# Reading a nanobody interface on a Sphingomonas DUF6894 protein

The surface this nanobody covers runs along a strand of the target, through a short helical turn and into the loop beyond, and takes in part of a longer helix. It mixes charged side chains with nonpolar ones. The target is a DUF6894 domain-containing protein from Sphingomonas, possibly just one domain of it.

Target sequence: MPRFYLHVFNDASVLDTEGSELPDLEAAARDAVQGIRELIAEEVVAGRPISRQHRIEIQDEDGAHLRTVFFGDVLRLRD

Starting nanobody: QVQLQESGGGLVQPGGSLRLSCAASGTDASLNYMGWYRQAPGKERELVASISSFDYTEYAESVEGRFTISRDNVKNTLYLQMNSLKPEDTAMYYCRDIIEDSWGQGTQVTVSS

Co-folded model of the target and the binder:
Amino acid sequence: MPRFYLHVFNDASVLDTEGSELPDLEAAARDAVQGIRELIAEEVVAGRPISRQHRIEIQDEDGAHLRTVFFGDVLRLRD
Amino acid sequence: QVQLQESGGGLVQPGGSLRLSCAASGTDASLNYMGWYRQAPGKERELVASISSFDYTEYAESVEGRFTISRDNVKNTLYLQMNSLKPEDTAMYYCRDIIEDSWGQGTQVTVSS
């Protein structure tokens, strides 16, 4: 299975040095969405603001950029 | 739930253009992180273009410079402008709400002389 690297770009950039073996990019994107949900939950519990521009960037083994998933797109708010 | 309906497909000659539309409706119909995917016969569905809620766009290498994704948040409609079409662009095209994992039923694009 291909290996994907899910780097977190928030106030402190956290590089994924290990990566994950996943069947395809869509699986990696689902993992990125779930990771962002967990990070948003941590910020909410801590009383810290959520930044829409924070993101996970998905790369392949060669460091090629494949996908960006923004916190602002994962967070859902209703009126 | 979001409901998605594609339109605008058809038969076109190589070098031609088509504009696909995807109308979003339903209780939670808002266009946030959206994508166009395509599936050619015998192949896996692939992402063609995506757009974030603040208009950050990404394209498959095979379509970059030829296709443009956009949206109209007033009409809740996602678009794909396809220029310089090639026979290898022949596929069923689907729009998707990537976060909700909701898919439309697809619209066929056929590029042949």

All structures and binding effects here come from computation, not experiment. Residues are numbered sequentially along each chain, not by an antibody scheme. Each mutant is made from, and compared with, the best design so far.

## 1. N32Q and Y33D

In the binder's CDR1, Tyr33 packs against the target's Val69 and Asp73, while Asn32 only grazes Asp73 and Arg76. What happens with a longer amide at 32 and an acid at 33?

The mutant is a much poorer predicted binder, with no reliable pose. Losing the ring and placing a negative charge near the target's Asp73 could both hurt, though neither substitution is tested alone.

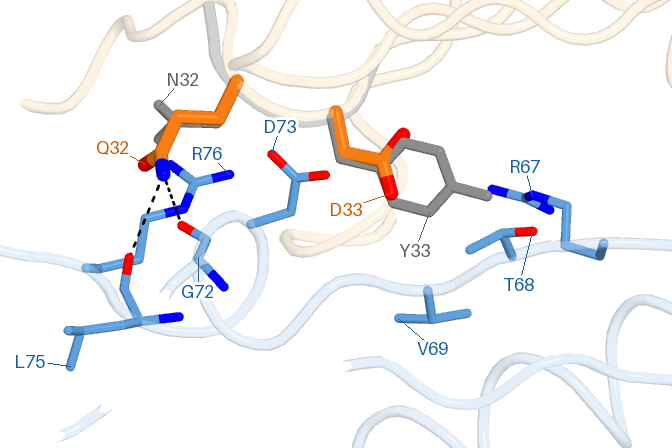
Y33D and N32Q near the target's Val69, Asp73 and Arg76, with old side chains gray, new ones orange and target residues blue. These views use one predicted model apiece and draw its polar contacts as dashes; the discussion ignores those that don't recur across predictions.

## 2. F54E and R96A

Phe54 in CDR2 rests on the target's Phe70, and Arg96 in CDR3 forms a salt bridge with its Glu26. How do glutamate and alanine fare in their places?

They give a poorer predicted binder. Glu54 pairs with the target's Arg52 and the binder's Asp97 with Arg76, but Ala96 has no steady contact. The new pairs apparently fail to repay the lost ring packing and Glu26 bridge.

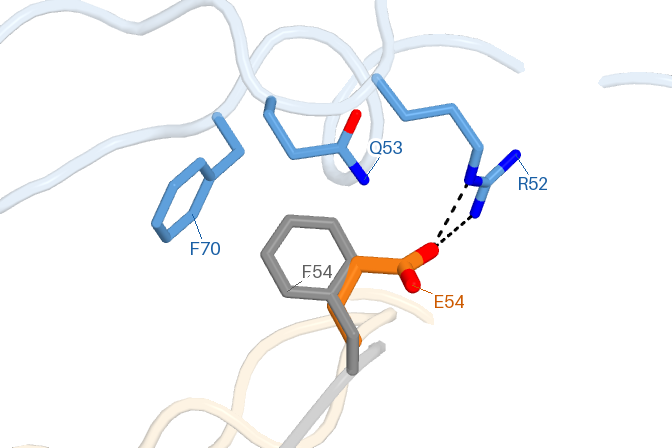
F54E beside the target's Arg52, Gln53 and Phe70.

## 3. I99W

Ile99 in CDR3 lies against the target's Val33, Asp73 and Val74. Does tryptophan suit this largely nonpolar spot?

This mutant is a far poorer predicted binder and finds no dependable placement. The broad, rigid ring is probably too big for a space that accommodates isoleucine.

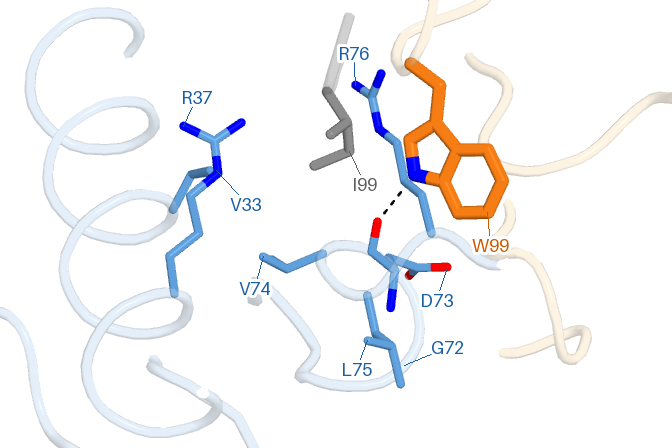
I99W among the target's Val33, Asp73 and Val74.

## 4. D28N and Y33K

Asp28 in CDR1 makes a salt bridge with the target's Arg78, and Tyr33 touches Val69 and Asp73. What if the acid becomes neutral and the tyrosine positive?

The result is a much poorer predicted binder whose pose is uncertain. Lysine could in principle pair with the target's Asp73, but the mutant gives up both a ring and a salt bridge, and either loss may matter.

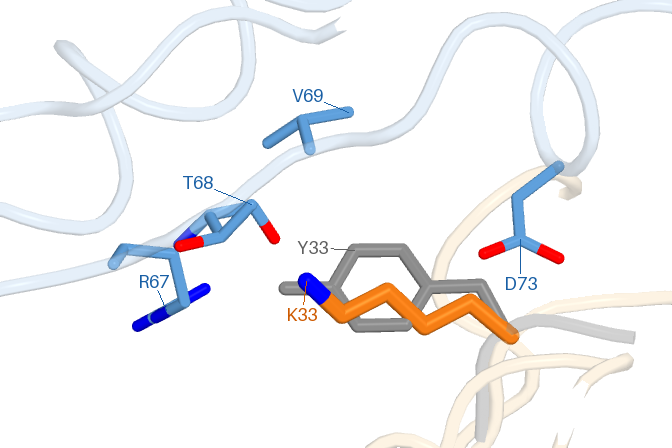
Y33K, laid onto the earlier design's pose, near the target's Val69 and Asp73.

## 5. F54T and E58Y

In CDR2, Phe54 contacts the target's Phe70. Glu58 hydrogen-bonds to the target's His65 and Thr68, including the latter's backbone, and packs on Arg67. Can threonine and tyrosine take over?

Together they make a far poorer predicted binder, with no trustworthy structure. Threonine offers less nonpolar surface, and tyrosine is unlikely to reproduce a carboxylate's hydrogen bonds.

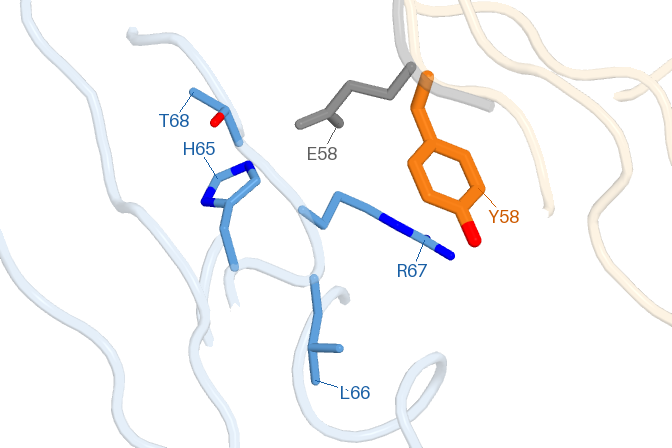
E58Y beside the target's His65, Arg67 and Thr68.

## 6. S52Y

The small Ser52 in CDR2 sits against the target's Phe70. What does an aromatic partner for that ring do?

It yields a much poorer predicted binder that settles into no clear pose. Rings often pack well together, but there is probably too little room here.

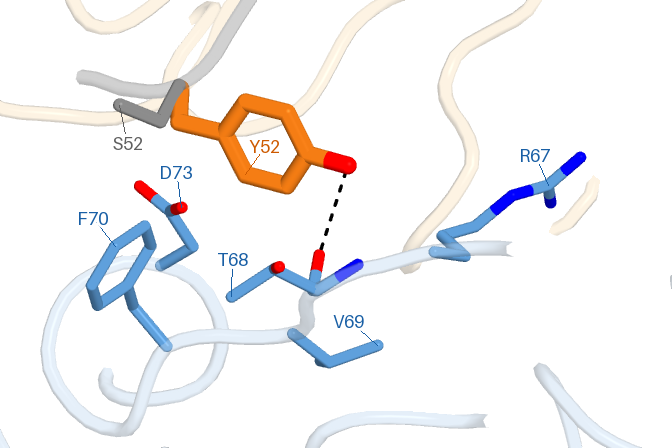
S52Y near the target's Thr68, Phe70 and Asp73.

## 7. Y33P and Y56I

Tyr33 covers the target's Val69 and Asp73, and Tyr56 in CDR2 covers its Thr68 and Phe70. Will proline and isoleucine serve instead?

A far poorer predicted binder results, without a credible pose. Both flat rings are gone, and proline may also distort the binder's backbone.

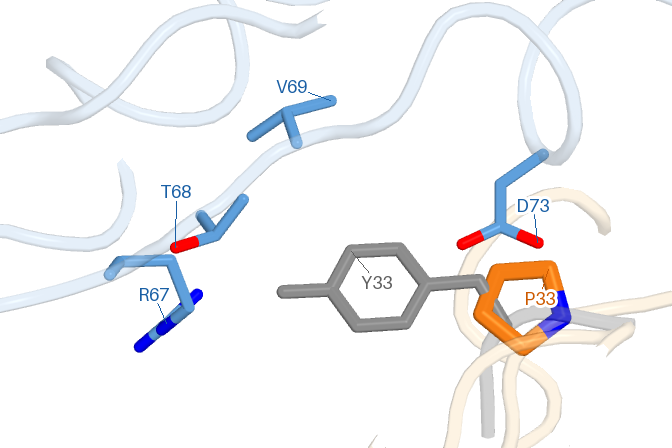
Y33P near the target's Val69 and Asp73.

## 8. S52I and E100L

Ser52 touches the target's Phe70, while Glu100 in CDR3 packs against Arg76 and forms a salt bridge with it. What comes of making both binder residues hydrophobic?

The mutant is a much poorer predicted binder and cannot be placed reliably. Isoleucine may crowd position 52, as tyrosine seemed to, and leucine cannot balance the arginine's charge.

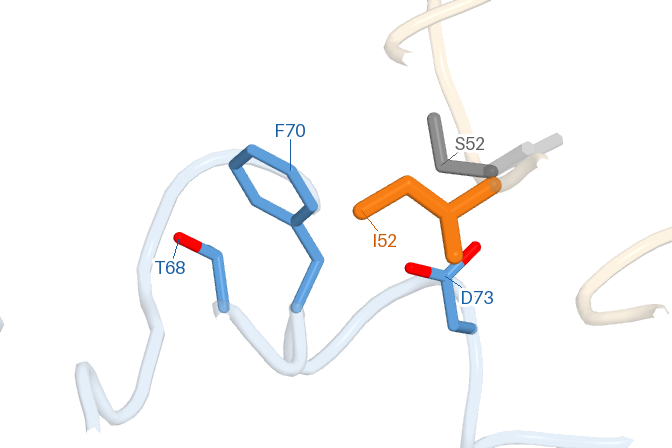
S52I near the target's Thr68, Phe70 and Asp73.

## 9. Y33T and Y56M

These two tyrosines pack along the target, Tyr33 on Val69 and Asp73, Tyr56 on Thr68 and Phe70. How do a short threonine and a flexible methionine compare?

They produce a far poorer predicted binder, again with no firm pose. Neither supplies an aromatic face, though their separate effects are unknown.

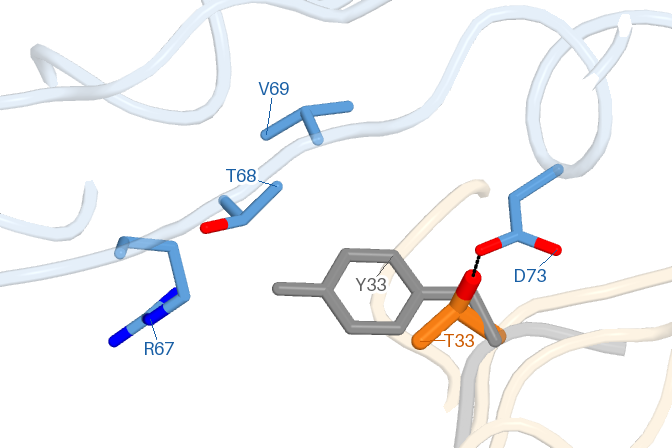
Y33T beside the target's Val69 and Asp73.

## 10. R96H

The binder's Arg96 pairs with the target's Glu26. Is histidine an adequate substitute?

This is a poorer predicted binder, and its pose is unresolved. Histidine is shorter and mostly uncharged at neutral pH. Along with the earlier alanine mutant, this suggests a need for a long, positive side chain.

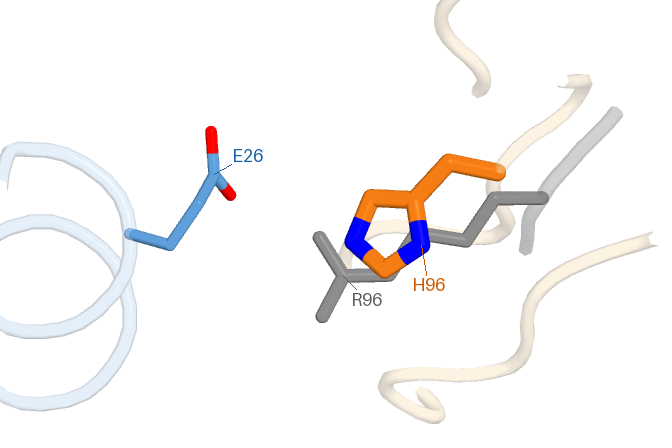
R96H opposite the target's Glu26.

## 11. E58D

Glu58 reaches the target's His65, Arg67 and Thr68. What changes when the charge stays but the side chain is one carbon shorter?

The shorter acid makes a poorer predicted binder. Asp58 keeps only the hydrogen bond to His65, and the binder's framework residue Leu47 loses its packing on Arg67. Although the binder's Tyr56 gains contact with His65, the acid's reach appears to matter more.

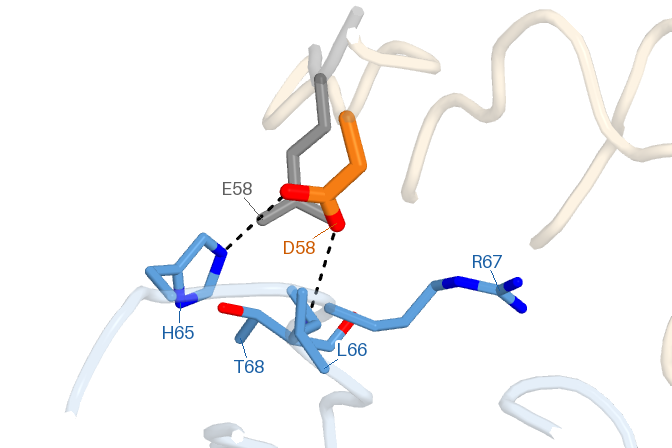
E58D beside the target's His65, Arg67 and Thr68.

## 12. E58F and I99T

Glu58 bonds to the target's His65 and Thr68, and Ile99 packs on its Val33, Asp73 and Val74. What if the polar position turns nonpolar and the nonpolar one polar?

The exchange gives a much poorer predicted binder with no convincing pose. Phenylalanine's ring cannot make those hydrogen bonds, and threonine probably covers the valines less well.

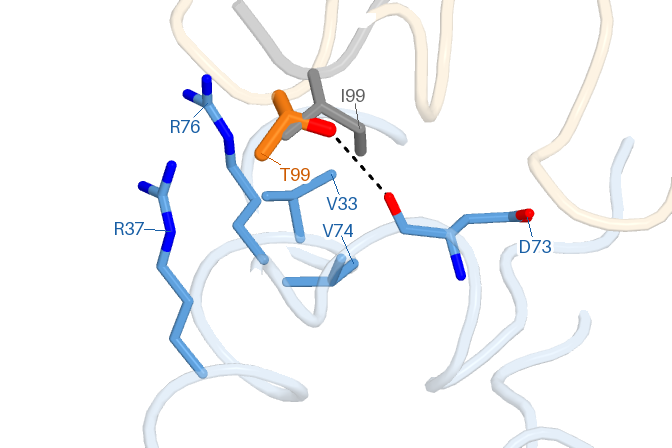
I99T among the target's Val33, Asp73 and Val74.

## 13. Y33L

Tyr33 lies on the target's Val69 and Asp73. Is a hydrophobic leucine enough here?

Even alone, this substitution makes a far poorer predicted binder, lacking a stable placement. The position seems to need something tyrosine provides, whether its flat shape, its length or its hydroxyl.

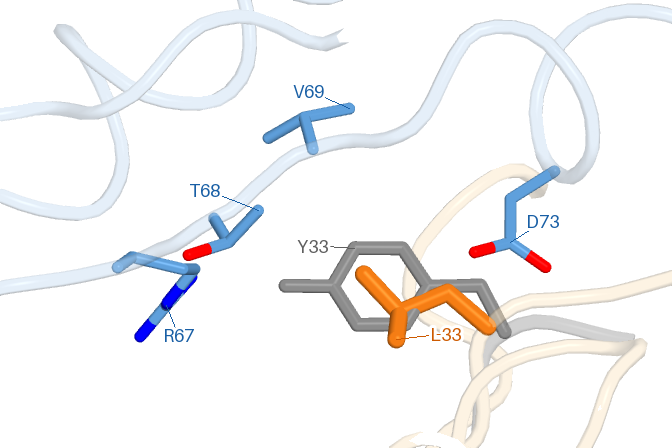
Y33L near the target's Val69 and Asp73.

## 14. S53R and E100Y

Ser53 in CDR2 hydrogen-bonds to the target's Asp73 through both backbone and side chain, and Glu100 pairs with Arg76. How do arginine and tyrosine fit these roles?

The mutant is a much poorer predicted binder, and no reliable complex emerges. Arginine may be too long for serine's close bonding, while tyrosine forfeits a salt bridge.

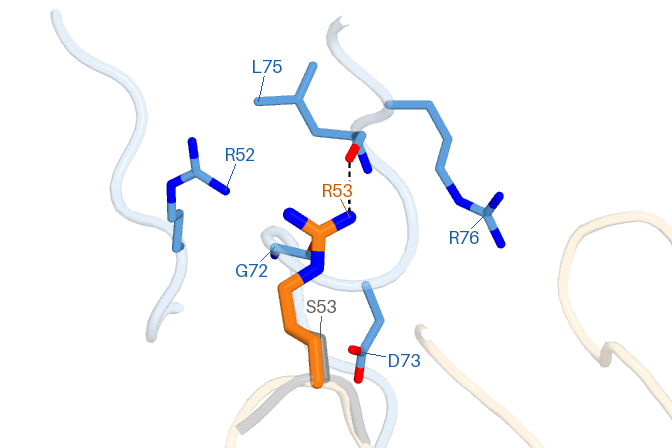
S53R near the target's Gly72, Asp73 and Arg76.

## 15. S52G

Ser52 packs against the target's Phe70. What follows from removing its side chain altogether?

The glycine mutant is a better predicted binder and becomes the best design so far. Gly52 only brushes the target's Asp73, but neighboring Ser53 now packs on Phe70 and bonds to the Asp73 backbone, and the binder's Asp28 gains a backbone hydrogen bond to Arg76. The binder's Leu47 loses Arg67, and Glu58 loses its bond to the Thr68 side chain.

Glycine probably lets CDR2 settle closer, which fits the outcomes with tyrosine and isoleucine.

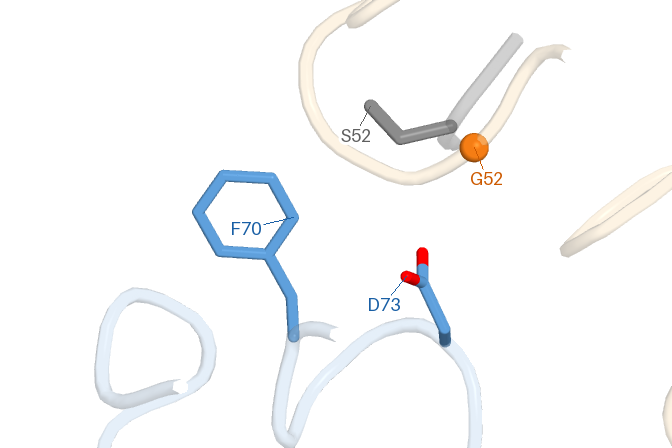
S52G beside the target's Phe70 and Asp73.

## 16. S30D and Y56F

With Gly52 in place, Ser30 in CDR1 has no steady target contact, while Tyr56 packs on the target's Thr68 and Phe70 and hydrogen-bonds to Thr68. What does adding an acid and removing that hydroxyl do?

The pair makes a better predicted binder, so both join Gly52 in the best design so far. Asp30 forms a salt bridge with the target's Arg76, and Phe56 keeps the packing. Elsewhere in the binder, Asp97 also pairs with Arg76, Asn32 bonds to the Asp73 backbone, and Tyr33 leaves Val69. Added charge pairing is a plausible cause, but neither substitution can be credited alone.

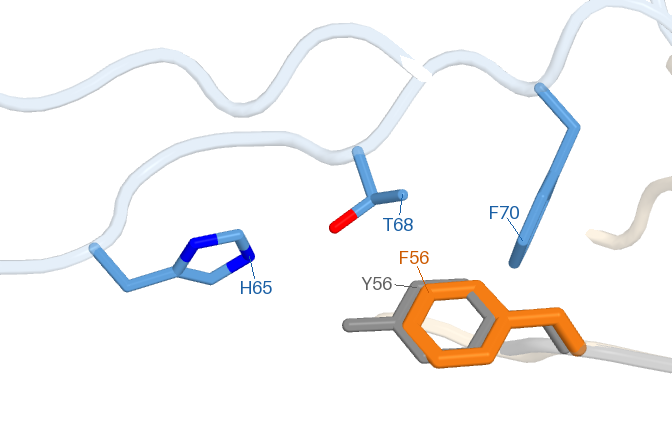
Y56F near the target's His65, Thr68 and Phe70.

## 17. F56N

Phe56 now spans the target's Thr68 and Phe70. Can a small polar amide do the same job?

Asparagine gives a far poorer predicted binder. Asn56 touches only Phe70, and the binder's Asn32 loses its bonds to the backbone of Gly72 and Asp73. The binder's Arg96 also comes close to the target's like-charged Arg30. The ring probably helps hold the whole interface in position.

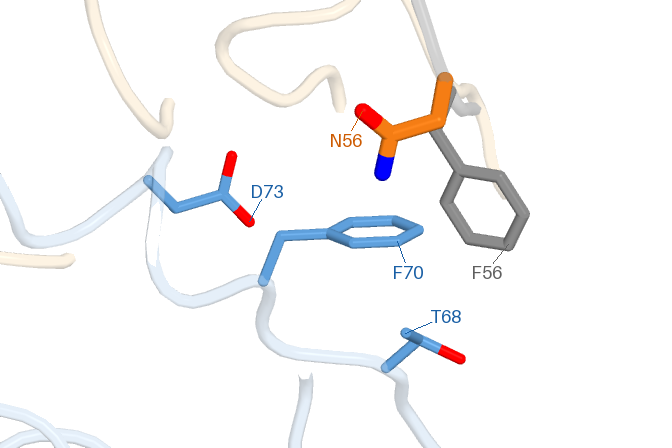
F56N beside the target's Thr68 and Phe70.

## 18. D30G and S53R

Asp30 pairs with the target's Arg76. Ser53 packs on its Phe70 and Gly72 and hydrogen-bonds to Gly72 and Asp73. What do glycine at 30 and arginine at 53 bring?

They make a much poorer predicted binder. Gly30 has no steady contact. Arg53 reaches the backbone of the target's Leu75 but forms no salt bridge with Asp73, and several of serine's bonds disappear, as do those of the binder's Asn32. Both the lost charge pair and the disturbed bonding may contribute.

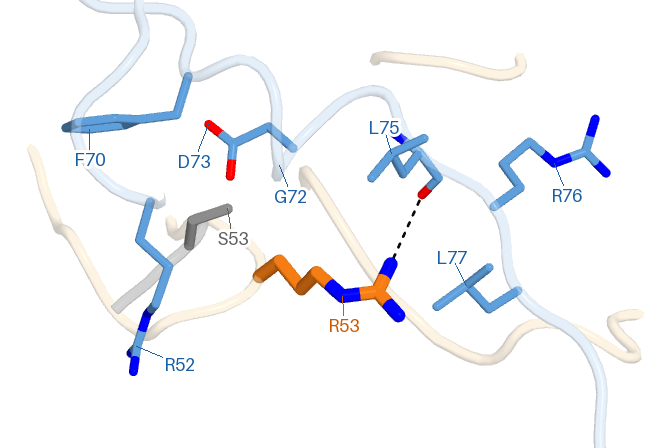
S53R near the target's Gly72, Asp73 and Leu75.

## 19. Y33F and F56S

Tyr33 packs on the target's Asp73, and Phe56 on its Thr68 and Phe70. What if the first loses its hydroxyl and the second its ring?

This mutant is a far poorer predicted binder with no dependable pose. Given the asparagine result, serine at 56 could explain that by itself, so the value of Tyr33's hydroxyl remains open.

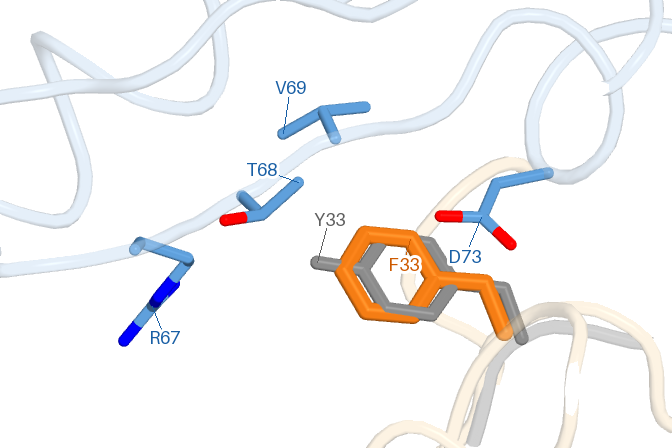
Y33F near the target's Val69 and Asp73.

## What this target wants from a binder

The best design overall carries S30D, S52G and Y56F. It is a far better predicted binder than the starting nanobody, though its modelled interface is only moderately certain.

Final sequence: QVQLQESGGGLVQPGGSLRLSCAASGTDADLNYMGWYRQAPGKERELVASIGSFDFTEYAESVEGRFTISRDNVKNTLYLQMNSLKPEDTAMYYCRDIIEDSWGQGTQVTVSS

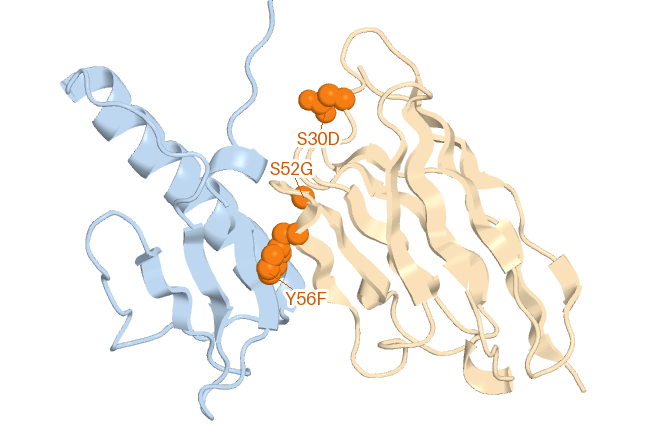
The final complex, with the target pale blue, the binder pale orange and the side chains that differ from the start as orange spheres.

Around the target's Phe70, the predictions favor aromatic rings at binder positions 54 and 56, with firmer evidence for 56, and glycine at 52. At the target's Gly72 and Asp73, they favor keeping Tyr33, with Asn32 and Ser53 as compact hydrogen-bonding partners. The mid-sized, hydrophobic Ile99 suits the target's Val33 and Val74.

Complementary charges surround this center. The binder's Asp30, Asp97 and Glu100 meet Arg76, and Asp28 meets Arg78, although none of these acids is tested alone. The predictions also favor arginine at 96 for the target's Glu26, and the full length of glutamate at 58 for its His65, Arg67 and Thr68.

They weigh against bulk at binder positions 52 and 99, and probably 53, against giving up the rings at 33 and 56, and against shortening the charged side chains at 58 and 96.